The starting design is a 118-residue nanobody that sits against the strands of a bacterial cupin domain-containing protein.

Target sequence: MGSSLERIISTGQTTPAGEWYDQDTDEWVILLQGEAEISYADGSTIKLGKGDYVFIPAHQKHRIEYTTSEPACLWLAVHVNKGNPERN

Starting nanobody: QVKLEESGGGLVQAGGSLRLSCAASGRTSSLLLVGWFRQTPGKERELVAAISLRSGSTHYADSVKGRFTISRDNAKSTVYLQMNSLKPEDTAVYYCAAVDVEEARLYWGPGTQVTVSS

A model of the two together, with the target as the first chain:
């Protein structure tokens, strides 16, 4: 029960124009390698380097503006379920 | 394995302060991100604050900005949440959670009750 974690590798991919991620869970997005930029629907942006993270609340629209390919970006996405934490 | 243990909860009057501690033990070298969550009965758990153990960068929920401060003491393997100007709405069980980036695993503590009386 609880949370799920995904390892994601990106090599220059960006969110297609006019598209947004919009997810049902809160998530921590951690960049373990590479550099990237995320933007939000209100026009704000955040740049991420190795070891940086961002917390994205459920339904906050966001998109990947760029990712590096050398080195490739290695991400860890932690989707936090809003249930009982003792159900590990 | 990592074990997280919260302390510092209790009963406090509105306007008061509490300091929560989250002590990590075991194989802690791969922990990167520590956060505090809270949950009231009948509601979903919400993130309160987070800190990177590598960079020290912090994040706060809008409802606690300016009142709560997350901090770390790497020598003690401990993360703190200083809660000032407490409101009855802050009443909840507070949970510490930590991300191990090598195992890709989220660890949780058992929680500590914070009760703010009006």

Every structure and outcome here is a computational prediction, untested in the lab. Numbering runs sequentially along each chain, not by an antibody scheme.

The binder's Leu33, Phe37, Leu47, Ala50 and Val99 gather around target Trp28, while CDR2 lies along target Tyr53, making backbone hydrogen bonds. CDR3 reaches target Leu32, Leu76, Val78 and Arg7. Each variant is built from and compared with the reference, the best design so far.

Q: What does V99A do in CDR3?

A: It is predicted to impair binding. Val99 rests on target Trp28 and Val78, and alanine is probably too short to fill that space. The variant has no reliable pose.

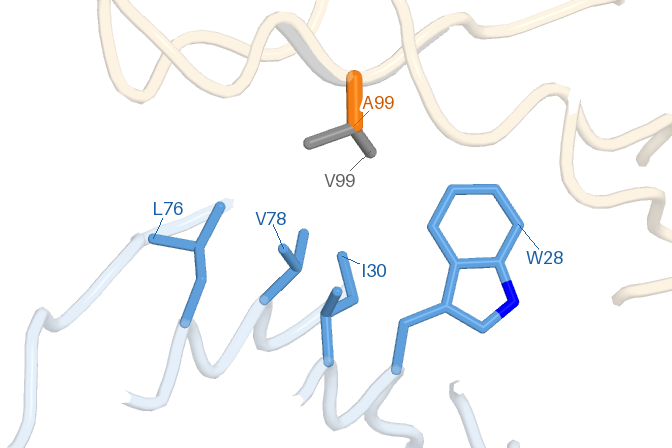
V99A overlaid on the reference pose near target Trp28 and Val78, with the old side chain gray, the new one orange and target residues blue. Only one of the repeated predictions is pictured each time, with dashes for its possible hydrogen bonds; only those that persist from model to model count as bonds in the text.

Q: How does V34M/A104M fare?

A: The pair is predicted to be neutral and is not kept. Binder position 34 only grazes target Trp28 either way. Met104 adds target Leu76 to alanine's contact with Arg7, but binder Glu102 loses its backbone hydrogen bond to that arginine, so gains and losses may cancel.

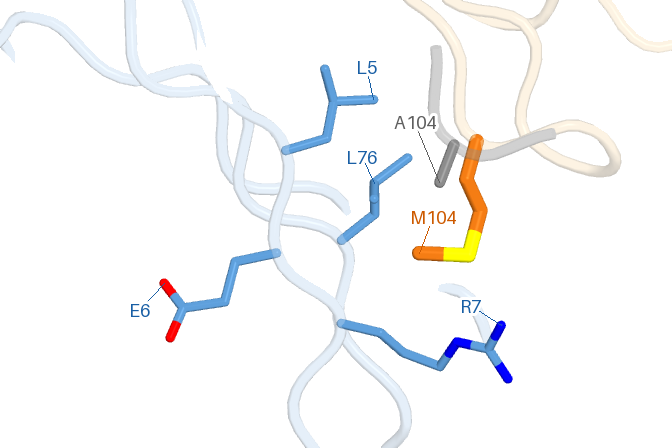
A104M beside target Leu5, Arg7 and Leu76.

Q: What about L32F/L33H/R54K, spanning CDR1 and CDR2?

A: This variant is predicted to bind more weakly. Leu33 covers target Trp28, Ile30 and Tyr53, binder Leu32 is peripheral, and lysine at 54 retains a positive charge where arginine sits near target Lys50. With the new pose uncertain, no single swap can be blamed.

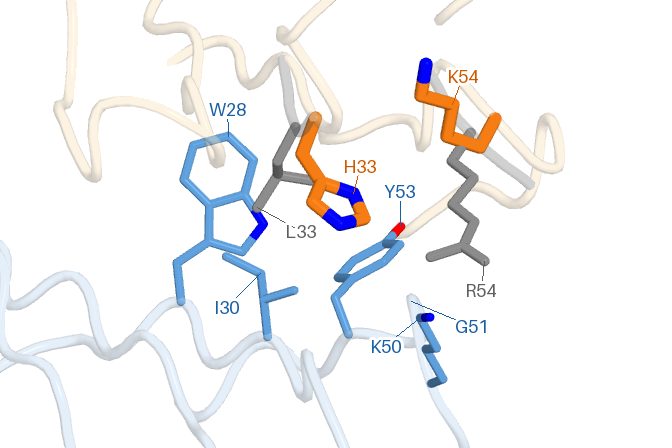
L33H/R54K with target Trp28, Ile30, Lys50 and Tyr53.

Q: What comes of I51L/V101I?

A: It is computed to be unfavorable. Ile51 in CDR2 hardly meets the target, whereas Val101 nestles against target Leu32 and Leu76. An extra carbon might crowd that spot, though there is no dependable pose to show it.

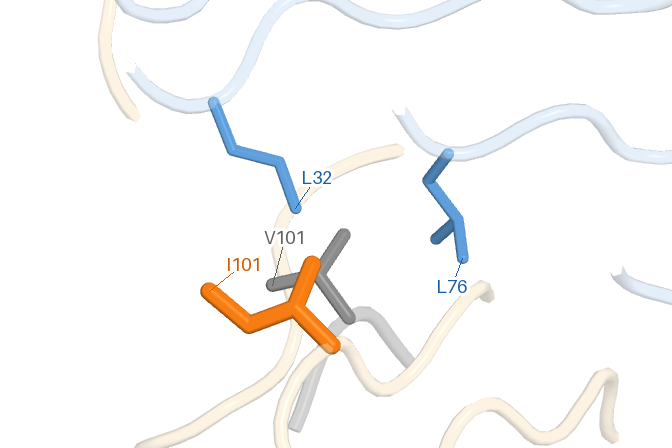
V101I against target Leu32 and Leu76.

Q: What does L33T do on its own?

A: It is predicted to destabilize the complex, and the binder's placement becomes uncertain. Short, beta-branched threonine may fit poorly where leucine lies across target Trp28, Ile30 and Tyr53.

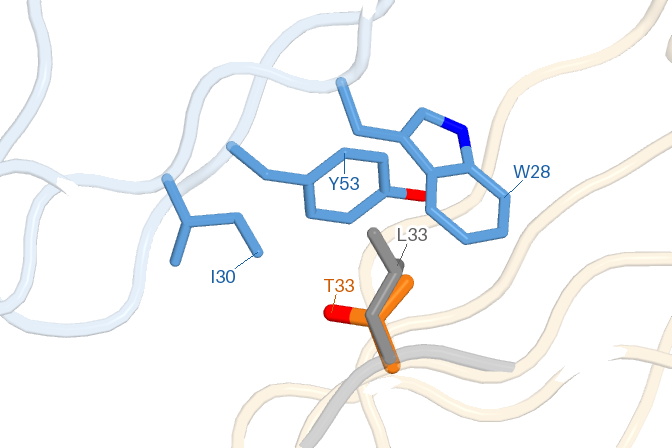
L33T overlaid on the reference pose, with target Trp28, Ile30 and Tyr53.

Q: How does CDR3 take V101I/L106M?

A: The swaps are predicted to be deleterious, leaving no clear pose. Leu106 only brushes target Ser3, Leu5, Trp28 and Val78. A second setback involving Ile101 casts suspicion on it, but it is not isolated in either variant.

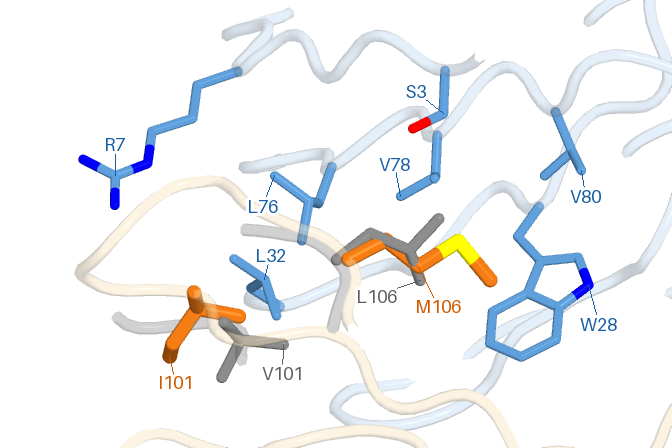
V101I/L106M with target Trp28, Leu32, Leu76 and Val78.

Q: What happens with R54L/A104V?

A: Predicted binding is about the same, so the reference stands. Leu54 replaces a like-charge pairing with packing against target Lys50, while position 104 shifts from target Arg7 to Leu5. Losses elsewhere, including binder Val99's contact with target Val78, may offset any benefit.

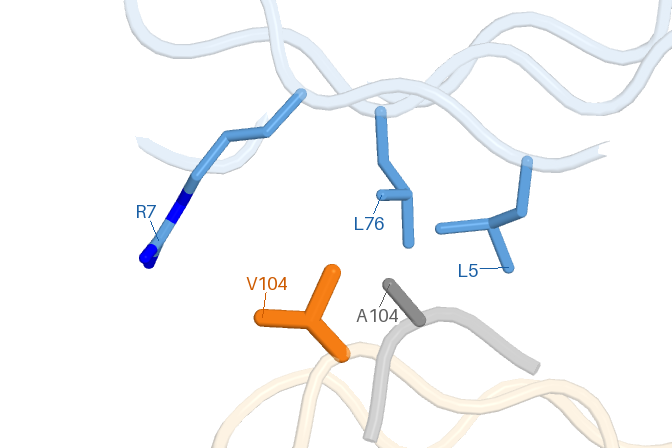
A104V among target Leu5, Arg7 and Leu76.

Q: And I51K/V99I?

A: Weaker binding is predicted, without a settled pose. Lysine puts a charge at a hydrophobic CDR2 position that scarcely reaches target Tyr53, and isoleucine adds bulk against target Trp28 and Val78. Either could be responsible.

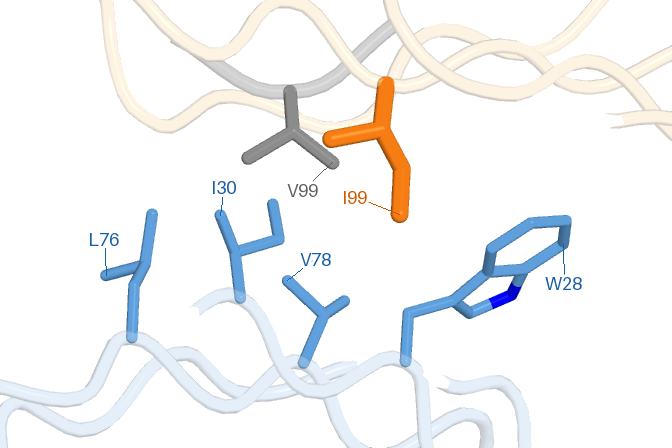
V99I near target Trp28, Ile30 and Val78.

Q: What is the effect of L33M/A104L?

A: It is predicted to impair binding. Flexible methionine replaces the leucine on target Trp28, Ile30 and Tyr53, and a larger hydrophobic group replaces the alanine by target Arg7. The new contacts are too uncertain to explain the result.

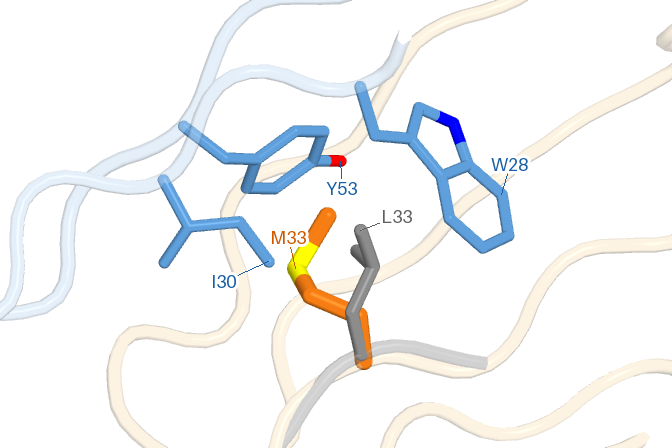
L33M overlaid on the reference pose, beside target Trp28, Ile30 and Tyr53.

Q: Where does G35K/S52V lead?

A: The pair is predicted to destabilize the complex, and no trustworthy pose emerges. Gly35 in CDR1 lies at the edge of target Trp28, a patch that probably suits lysine poorly. Valine also removes the hydroxyl of Ser52, which leans on target Tyr53.

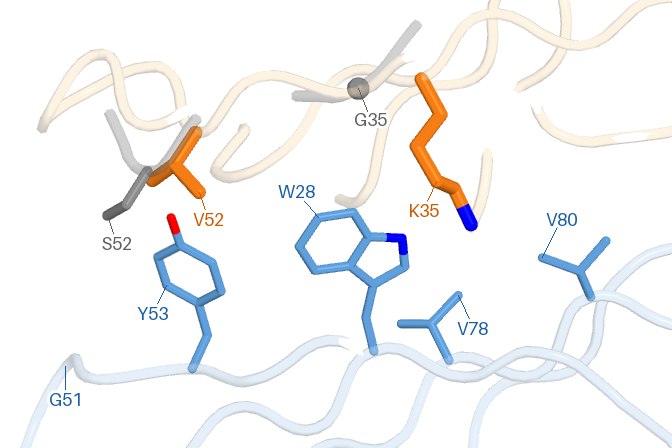
G35K/S52V with target Trp28, Gly51 and Tyr53.

Q: How about L33F/T58W/H59E?

A: This combination is computed to be unfavorable. It enlarges the central Leu33 and peripheral Thr58, and puts an acid where His59 meets target Phe55. A carboxylate may be a poor partner for that ring, but the pose is unresolved.

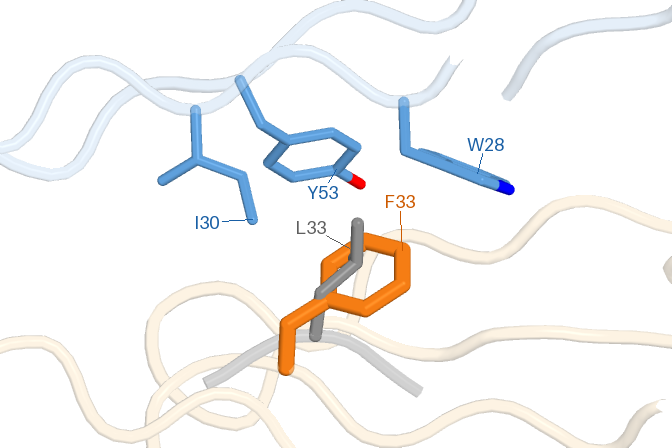
L33F facing target Trp28, Ile30 and Tyr53.

Q: What does L32R do in CDR1?

A: It is predicted to be deleterious, so the starting design remains the reference. Binder Leu32 only skims target Ile30, Leu32 and Gly51. A charge may be unwelcome at this hydrophobic rim, though the variant cannot be placed reliably.

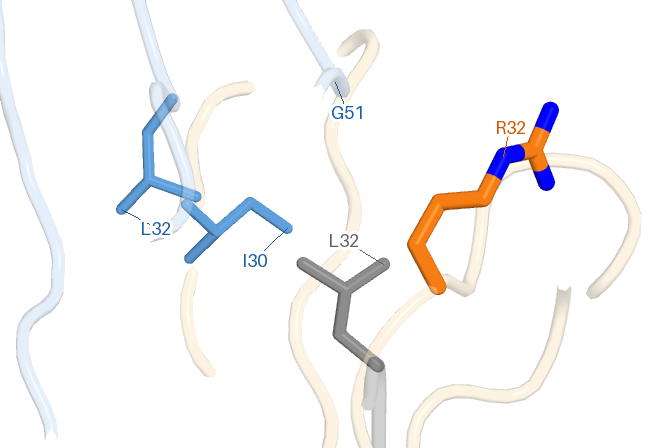
Binder L32R near target Ile30, Leu32 and Gly51.

Q: What follows from T58A/A104E?

A: It is predicted to improve binding and becomes the reference. Glu104 keeps alanine's contact with target Arg7, adds a salt bridge to it and reaches target Leu76, while position 58 stays marginal. Methionine reaches the same two residues in a neutral variant, which points to the charge. Binder His59 also gains a backbone hydrogen bond to target Tyr53.

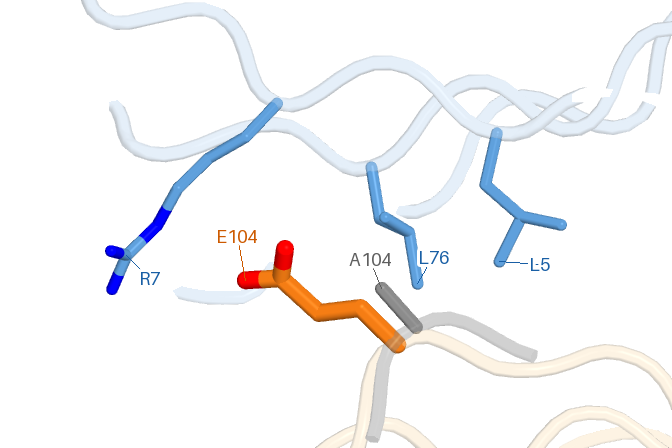
A104E with target Leu5, Arg7 and Leu76.

Q: How does S55K/R105E compare?

A: This variant is predicted to bind more tightly, and both swaps carry forward. Ser55 in CDR2 has no steady partner, but lysine is long enough to form a salt bridge with target Asp52, touch Gly51 and hydrogen-bond to the Lys50 backbone. Position 105 still only grazes target Leu5, making Lys55 the likelier contributor.

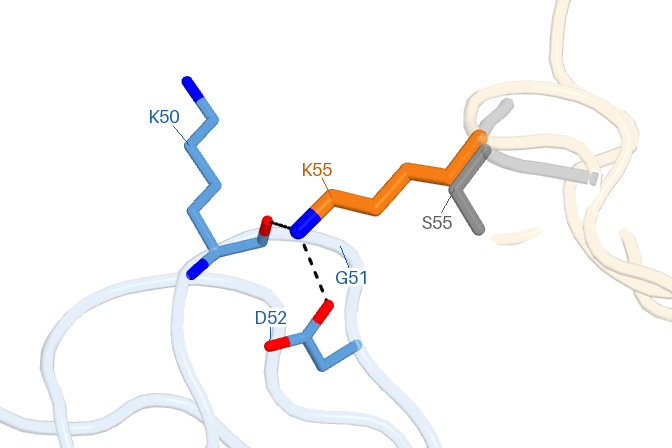
S55K alongside target Lys50, Gly51 and Asp52.

Q: What about G35I/E104A?

A: It is predicted to impair binding severely and is dropped. Alanine cannot make Glu104's salt bridge with target Arg7, and isoleucine adds bulk beside target Trp28 where glycine has none. Both may hurt, but no credible pose is available to check.

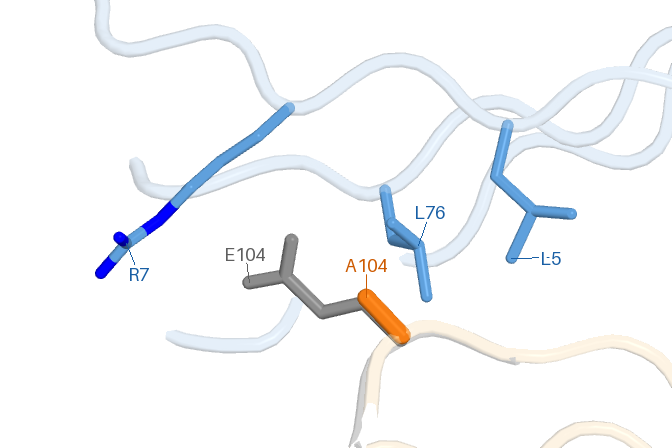
E104A overlaid on the reference pose, near target Leu5, Arg7 and Leu76.

Q: What does S57T change in CDR2?

A: The swap is predicted to be beneficial and joins the reference. Serine and threonine make the same backbone hydrogen bond to target Tyr53, so the contacts do not explain the gain. Threonine's preference for extended strands might help.

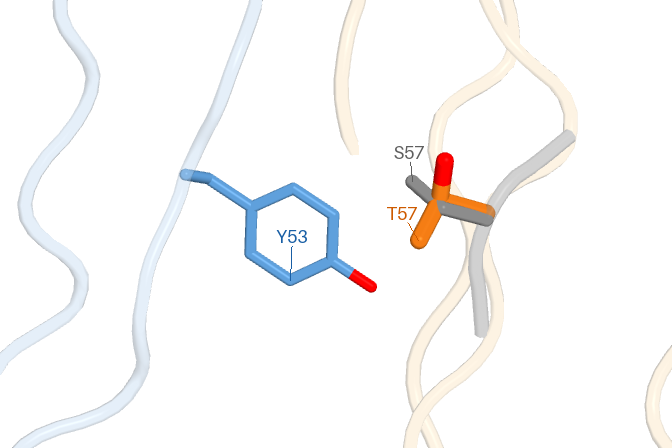
S57T next to target Tyr53.

Q: What happens with L33Y/A50L?

A: The pair is predicted to stabilize the complex greatly, giving a new reference. Tyr33 keeps leucine's partners and adds packing and a hydrogen bond at the backbone of target Gly51. Leu50 preserves alanine's contacts with target Trp28 and Tyr53 and extends to Phe55. Fuller coverage of this aromatic patch plausibly outweighs CDR3's lost contacts from Val99 to target Val78 and from Val101 to target Leu76.

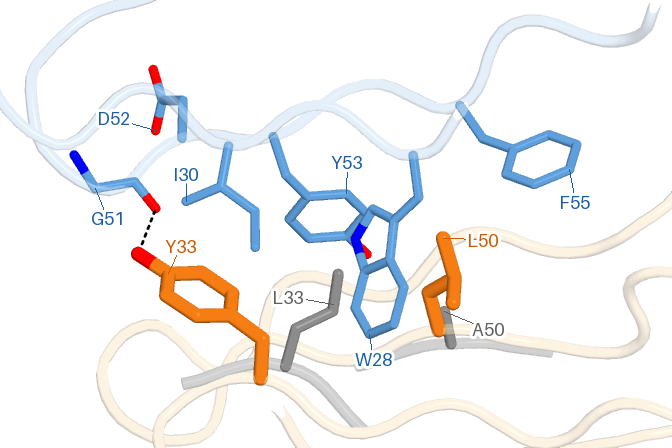
L33Y/A50L with target Trp28, Gly51, Tyr53 and Phe55.

Q: How does Y33N/V34Y/R54L fare?

A: It is computed to be favorable, and all three swaps are kept. Asn33 still meets target Trp28 and Ile30 but gives up Gly51 and Tyr53. Binder Tyr34 and Leu54 make only glancing contact. This does not account for the gain, though it suggests Tyr33's hydrogen bond is dispensable here.

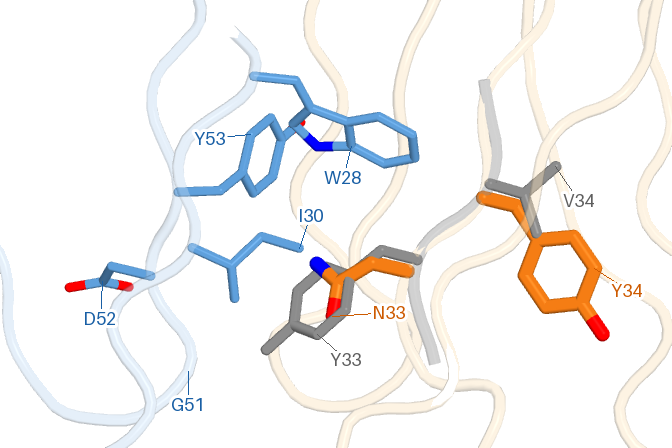
Y33N/V34Y near target Trp28, Ile30, Gly51 and Tyr53.

Q: What comes of L50A/E104A?

A: Far weaker binding is predicted, and the reference holds. Ala50 stays on target Tyr53 but loses Trp28 and Phe55, while Ala104 loses the salt bridge and close packing at target Arg7 and Leu76. Both longer side chains probably matter, although their shares cannot be separated.

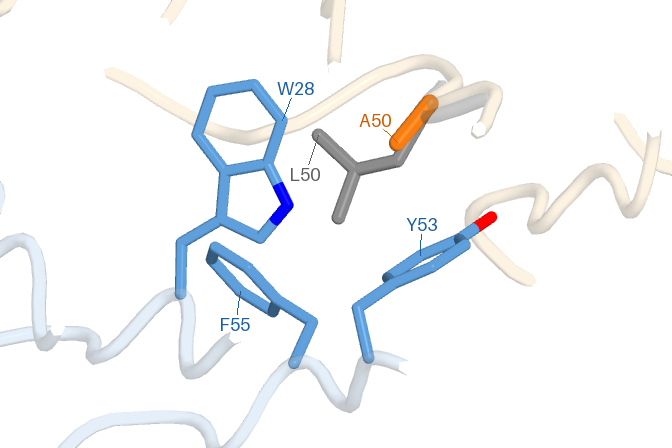
L50A beside target Trp28, Tyr53 and Phe55.

The best design overall carries L33N/V34Y/A50L/R54L/S55K/S57T/T58A/A104E/R105E. It is predicted to bind far more tightly than the start, with a confidently modelled interface.

Final nanobody: QVKLEESGGGLVQAGGSLRLSCAASGRTSSLLNYGWFRQTPGKERELVALISLLKGTAHYADSVKGRFTISRDNAKSTVYLQMNSLKPEDTAVYYCAAVDVEEEELYWGPGTQVTVSS

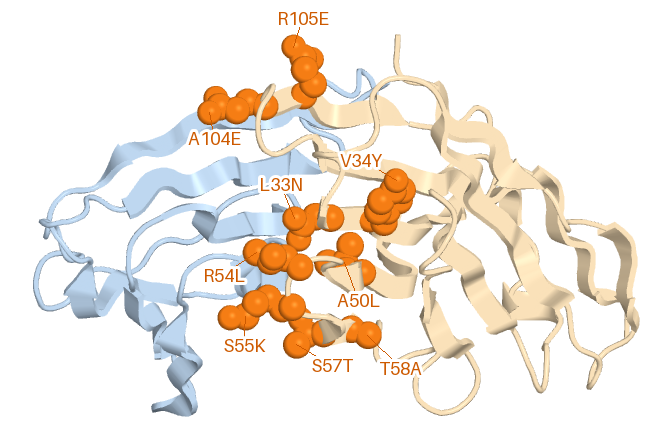
The final complex, with the target pale blue, the binder pale orange and side chains that differ from the start as orange spheres.

The predictions favor a hydrophobic center over target Trp28, Ile30, Tyr53 and Phe55, supplied by binder Phe37, Leu47, Leu50 and Val99, with Val101 on target Leu32. Backbone hydrogen bonds from binder positions 50, 57 and 59 align CDR2 with target Tyr53, and threonine is preferred to serine at 57. Around the rim they favor complementary charges: binder Glu104 for target Arg7, Lys55 for target Asp52 and framework Glu44 for target Arg87.

They disfavor shrinking binder Val99, putting arginine at 32, or trimming 50 and 104 together to alanine. Bulk at 35 and isoleucine at 99 or 101 also look risky, though these appear only alongside other swaps. Binder position 33 follows no simple rule: threonine alone is computed to be unfavorable, while tyrosine and asparagine both appear in favored designs, each touching target Trp28 and Ile30 and each accompanied by binder Leu50.